# Antibody replacements against actinorhodin polyketide synthase

The target is actinorhodin polyketide synthase from Actinomycetes.

Target sequence: MRLDELIAILRRCAGADEDVVLDDTIVDTDFESLGYDSIALLEVTSDIERSQHIELGDDAIKVTTTPREVLALVAERGA

Starting antibody Fv, numbered sequentially along each chain: VH: QVQLQQSGAELMNPGASVKISCKSTGYSFTDSEFEWVKQRPGHGLEWMGEIFPSNGNTNHNEKFKGKAIFTADASSNTAYMELSSLTSEDSAVYYCARDSEETPIVMAYWGQGTLVTVSA VL: DVLMTQTPLSLPVSLGDQASISCRSSQTGNILLLALLLEWYLQKPGQSPKLLIYKASNRASGVPDRVSGSGSGTDFTLKISRVEAEDLGVYYCFQFVKLPGTFGGGTKLEIK

All structures and outcomes here are computed predictions, not laboratory measurements.

## Round 1: heavy-chain S to E at position 32, T to Q at 58, E to D at 101

Is this variant predicted to bind more strongly than its parent, the starting design?

Result: No, far more weakly. In the parent, S32 grazes target R12, while the T58 and E101 backbones hydrogen-bond to target H53 and R12, respectively. The variant cannot be placed reliably, so the cause is unclear.

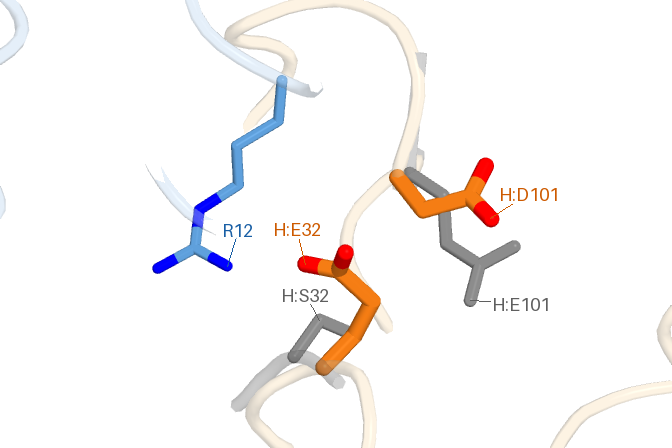
Heavy-chain E to D at position 101 and S to E at 32, overlaid on the parent's pose near target R12, with old side chains gray, new ones orange and target residues blue. In every panel, a dashed line is a polar contact in that particular model; some don't hold up in repeat predictions, and the text doesn't count them.

## Round 2: heavy-chain P to T at position 104, light-chain L to M at 33

Is this pair predicted to be affinity-enhancing, affinity-reducing or neutral?

Result: Affinity-reducing. The parent's P104 rests against target R12 and E43, and its L33 against target L42 and E43. Either replacement might disturb that fit, but the new pose is too uncertain to tell.

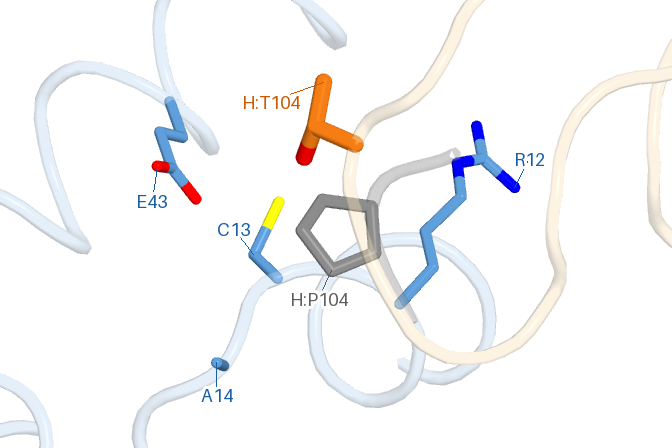
Heavy-chain P to T at position 104, with target R12, C13, A14 and E43.

## Round 3: heavy-chain E to D at position 35, S to V at 54

Which word describes the predicted effect on binding?

Result: Decline. The parent's E35 only brushes target R50, while its S54 hydrogen-bonds to target E5. Valine lacks the hydroxyl for that bond, a possible cause, though no dependable pose emerges.

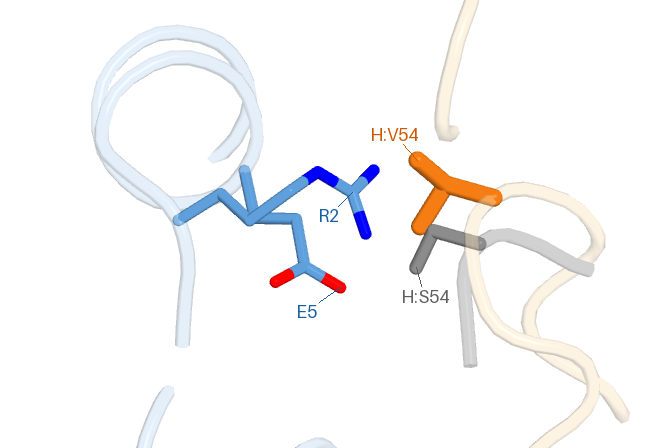
Heavy-chain S to V at position 54, with target R2 and E5.

## Round 4: heavy-chain D to Y at position 31, E to A at 102

True or false: this variant is predicted to outperform the parent?

Result: True, and it becomes the parent. Y31 keeps the backbone hydrogen bond to target R12, adds one to target D4, and lies against target D4, E5 and A8. Position 102 still only skims target R11 and R12, and heavy-chain E33 loses its salt bridge to R12. The contacts point to tyrosine, but this round cannot separate the replacements.

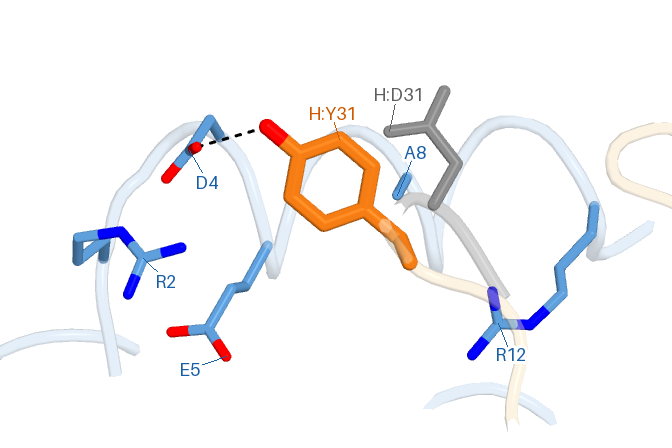
Heavy-chain D to Y at position 31, with target R2, D4, E5, A8 and R12.

## Round 5: heavy-chain N to L at position 55

Is the leucine variant expected to bind more strongly than the parent?

Result: No, much more weakly. N55 hydrogen-bonds to the backbone of target S51, which a leucine side chain cannot do. That suggests the bond matters, although the variant has no trustworthy pose.

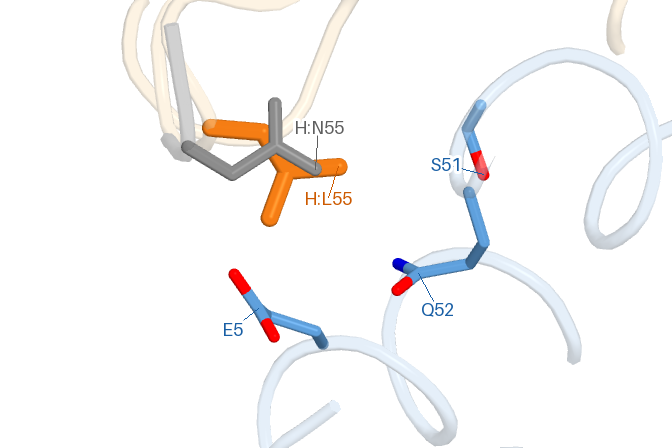
Heavy-chain N to L at position 55, with target E5, S51 and Q52.

## Round 6: heavy-chain P to R at position 104

Does arginine enhance predicted affinity, reduce it or leave it unchanged?

Result: It enhances it and is carried forward. In this parent, P104 only grazes target R12 and E43. R104 settles against both and target D47, forming a salt bridge with D47 and a backbone-to-backbone hydrogen bond with R12. These gains apparently outweigh the nearby positive charges of target R12 and R50.

Elsewhere, heavy-chain E33 and D99 gain salt bridges to target R12 and R50, respectively, while heavy-chain Y31 loses its backbone bond.

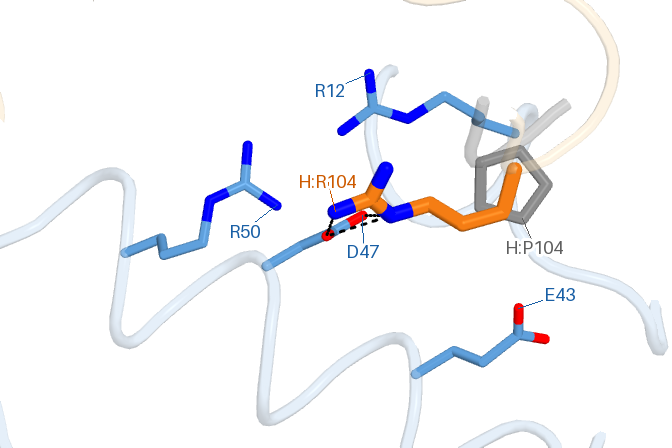
Heavy-chain P to R at position 104, with target R12, E43, D47 and R50.

## Round 7: heavy-chain E to F at position 33

What is the modelled consequence for binding?

Result: Improvement, so F33 joins the parent. E33 forms salt bridges with target R12 and R50 but sits near the negative target D47. F33 instead lies against target R50 and S51, and ring packing with less repulsion plausibly repays the lost bridges.

Heavy-chain Y31 regains its backbone bond, and heavy-chain S54 and R104 gain hydrogen bonds to target R2 and S46, respectively. Target R50 loses its packing with heavy-chain F52 and its bridge to heavy-chain D99.

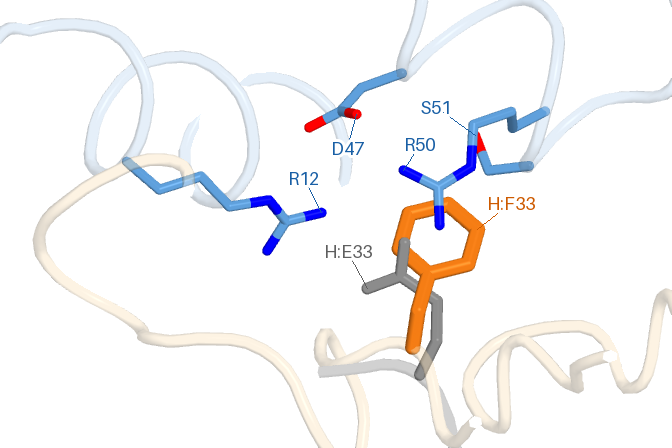
Heavy-chain E to F at position 33, with target R12, D47, R50 and S51.

## Round 8: heavy-chain P to V at position 53

True or false: this variant is expected to beat the parent?

Result: False, they roughly tie, and the parent stays. Neither residue makes lasting contact with the target, which probably explains the tolerance.

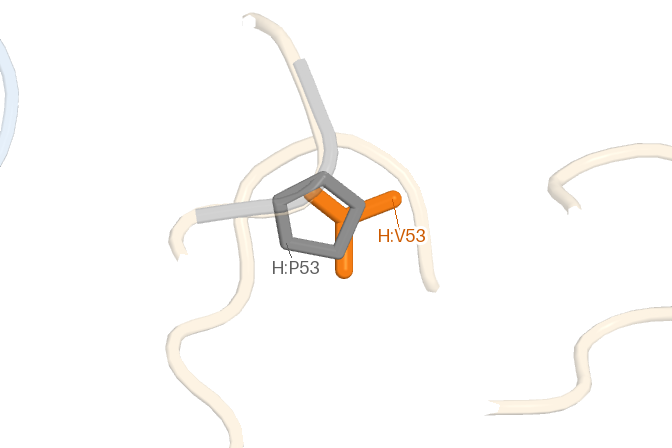
Heavy-chain P to V at position 53, with no target residue close enough to draw.

## Round 9: heavy-chain Y to N at position 31

Does asparagine give stronger predicted binding?

Result: No, far weaker. N31 keeps the hydrogen bonds to target D4 and R12 and the packing against target E5 and A8, losing only the packing against D4. That modest change hardly explains so large a drop, but suggests the ring's broad surface matters.

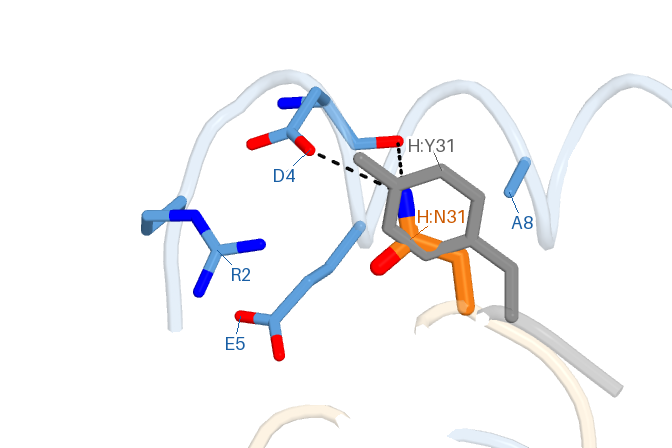
Heavy-chain Y to N at position 31, with target R2, D4, E5 and A8.

## Round 10: heavy-chain F to L at position 33

Is leucine modelled as affinity-enhancing, affinity-reducing or neutral?

Result: Affinity-reducing. L33 touches target R12 instead of R50 and S51. Heavy-chain F52 and light-chain L99 take up packing against target R50, but heavy-chain R104 loses its bond to target S46, and heavy-chain S54 now bonds to target R2 through its backbone. Hydrophobicity alone seems insufficient here, with a flat ring fitting better.

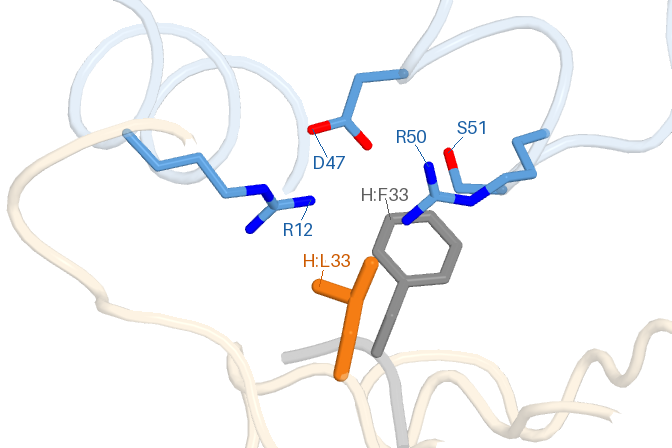
Heavy-chain F to L at position 33, with target R12, D47, R50 and S51.

## Round 11: light-chain I to E at position 31

What change in binding is expected?

Result: None, or nearly so, and the parent stays. Neither side chain steadily touches the target, so the added charge probably has no partner there.

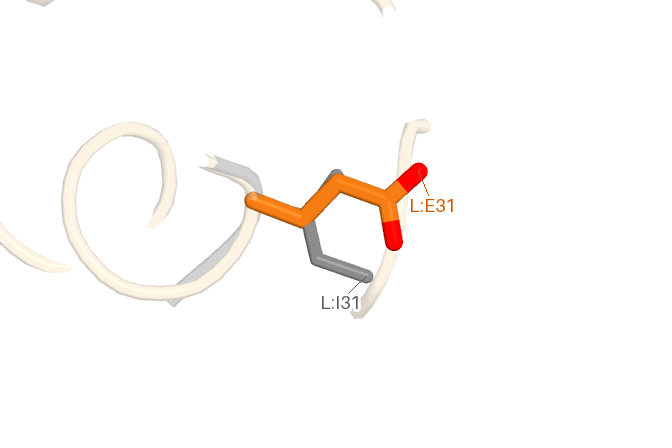
Light-chain I to E at position 31, with no target residue near enough to show.

## Round 12: heavy-chain F to I at position 52, S to G at 54, light-chain L to M at 36

True or false: this variant should outperform the parent in computed binding?

Result: False, it falls far short. I52 keeps the contact with target S51, and M36 those with target I39 and E43, but G54 gives up serine's hydrogen bonds to target R2 and E5. Heavy-chain N57 and T58 also lose contacts with target H53, as does light-chain L33 with target L42. The missing hydroxyl is a plausible cause, though it is not tested alone.

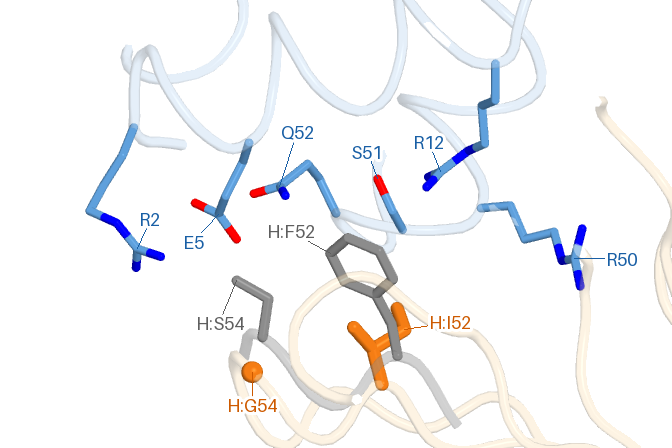
Heavy-chain F to I at position 52 and S to G at 54, with target R2, E5, R12, R50, S51 and Q52.

## Round 13: heavy-chain Y to Q at position 31

Is the glutamine variant a stronger predicted binder than the parent?

Result: No, a much weaker one. Q31 retains contact with target E5, A8 and R12 but neither bonds to nor rests against target D4. Heavy-chain S54 also loses its bond to target R2 and its packing against E5. A longer amide apparently cannot stand in for the ring either.

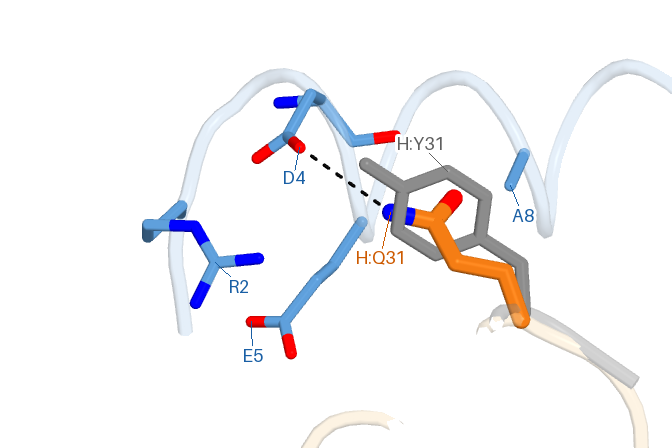
Heavy-chain Y to Q at position 31, with target R2, D4, E5 and A8.

## Round 14: heavy-chain P to V at position 53, A to W at 102, V to L at 106

Is this combination predicted to be affinity-enhancing, affinity-reducing or neutral?

Result: Affinity-enhancing, and all three are kept. Position 53 still lacks steady contact, W102 skims target R11 and R12 as alanine does, and L106 newly brushes target R50. Heavy-chain R104 loses its bond to target S46 and comes near the like charge of target R12. These contacts do not explain the gain.

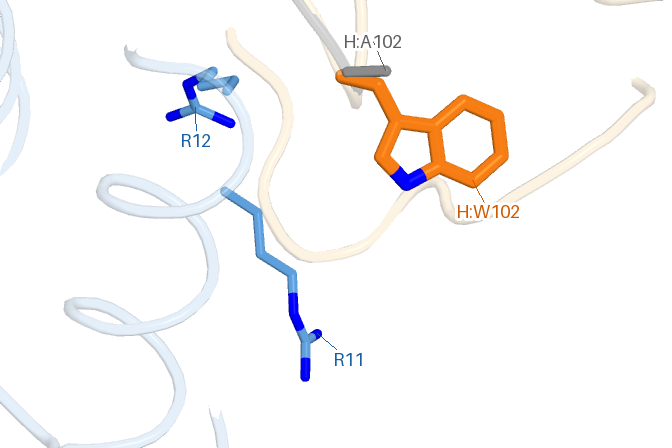
Heavy-chain A to W at position 102, with target R11 and R12.

## Round 15: heavy-chain Y to D at position 31

Which word sums up the computed effect on binding?

Result: Decline, and a steep one. D31 keeps contact with target A8 and R12 and gains a salt bridge to target R2, which loses its bond to heavy-chain S54. Tyrosine's bond to target D4 and packing against D4 and E5 disappear, and a negative charge now sits beside D4. Lost packing and repulsion probably outweigh the bridge.

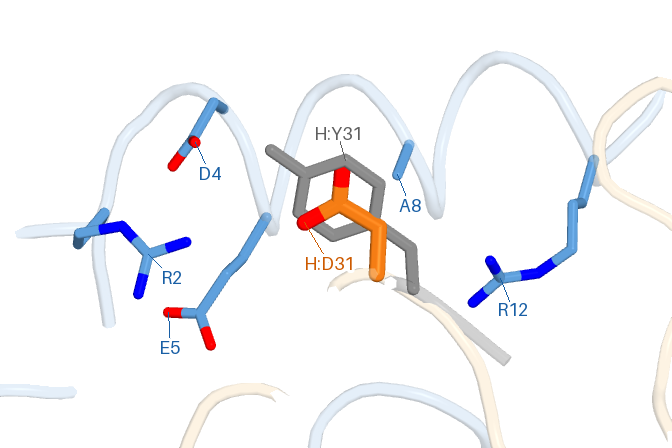
Heavy-chain Y to D at position 31, with target R2, D4, E5, A8 and R12.

## What the target wants

The best design comes from round 14, with a confidently modelled interface and far better predicted binding than the start. It carries heavy-chain Y31, F33, V53, W102, R104 and L106.

Final sequence: VH: QVQLQQSGAELMNPGASVKISCKSTGYSFTYSFFEWVKQRPGHGLEWMGEIFVSNGNTNHNEKFKGKAIFTADASSNTAYMELSSLTSEDSAVYYCARDSEWTRILMAYWGQGTLVTVSA VL: DVLMTQTPLSLPVSLGDQASISCRSSQTGNILLLALLLEWYLQKPGQSPKLLIYKASNRASGVPDRVSGSGSGTDFTLKISRVEAEDLGVYYCFQFVKLPGTFGGGTKLEIK

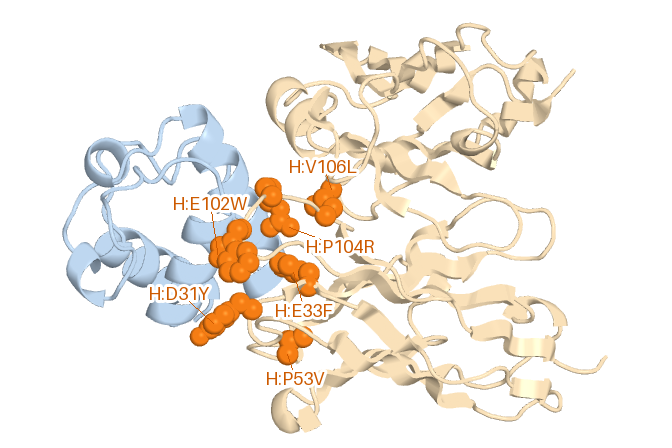
The final complex, with the target pale blue, the binder pale orange and side chains that differ from the start as orange spheres.

On the heavy chain, the predictions favor tyrosine at 31 against target D4, E5 and A8, an aromatic ring at 33 against target R50 and S51, and arginine at 104 reaching target D47. They also favor V53, W102 and L106 as a group, and keeping hydrogen-bonding side chains at 55 and probably 54.

The modelled interface also rests on contacts never tested individually. Acidic heavy-chain E35 and E50 pair with target R50, and heavy-chain D99 with target R12, while heavy-chain positions 57 to 59 hydrogen-bond around target R50, S51 and H53. Light-chain L32, L33 and L36 cover the hydrophobic patch at target I39 and L42, and light-chain K55 pairs with target E43.

The predictions argue against an amide or acid at heavy-chain 31, leucine or glutamate at heavy-chain 33, and leucine at heavy-chain 55. At both 31 and 33, they favor a well-packed ring over an acid that forms salt bridges.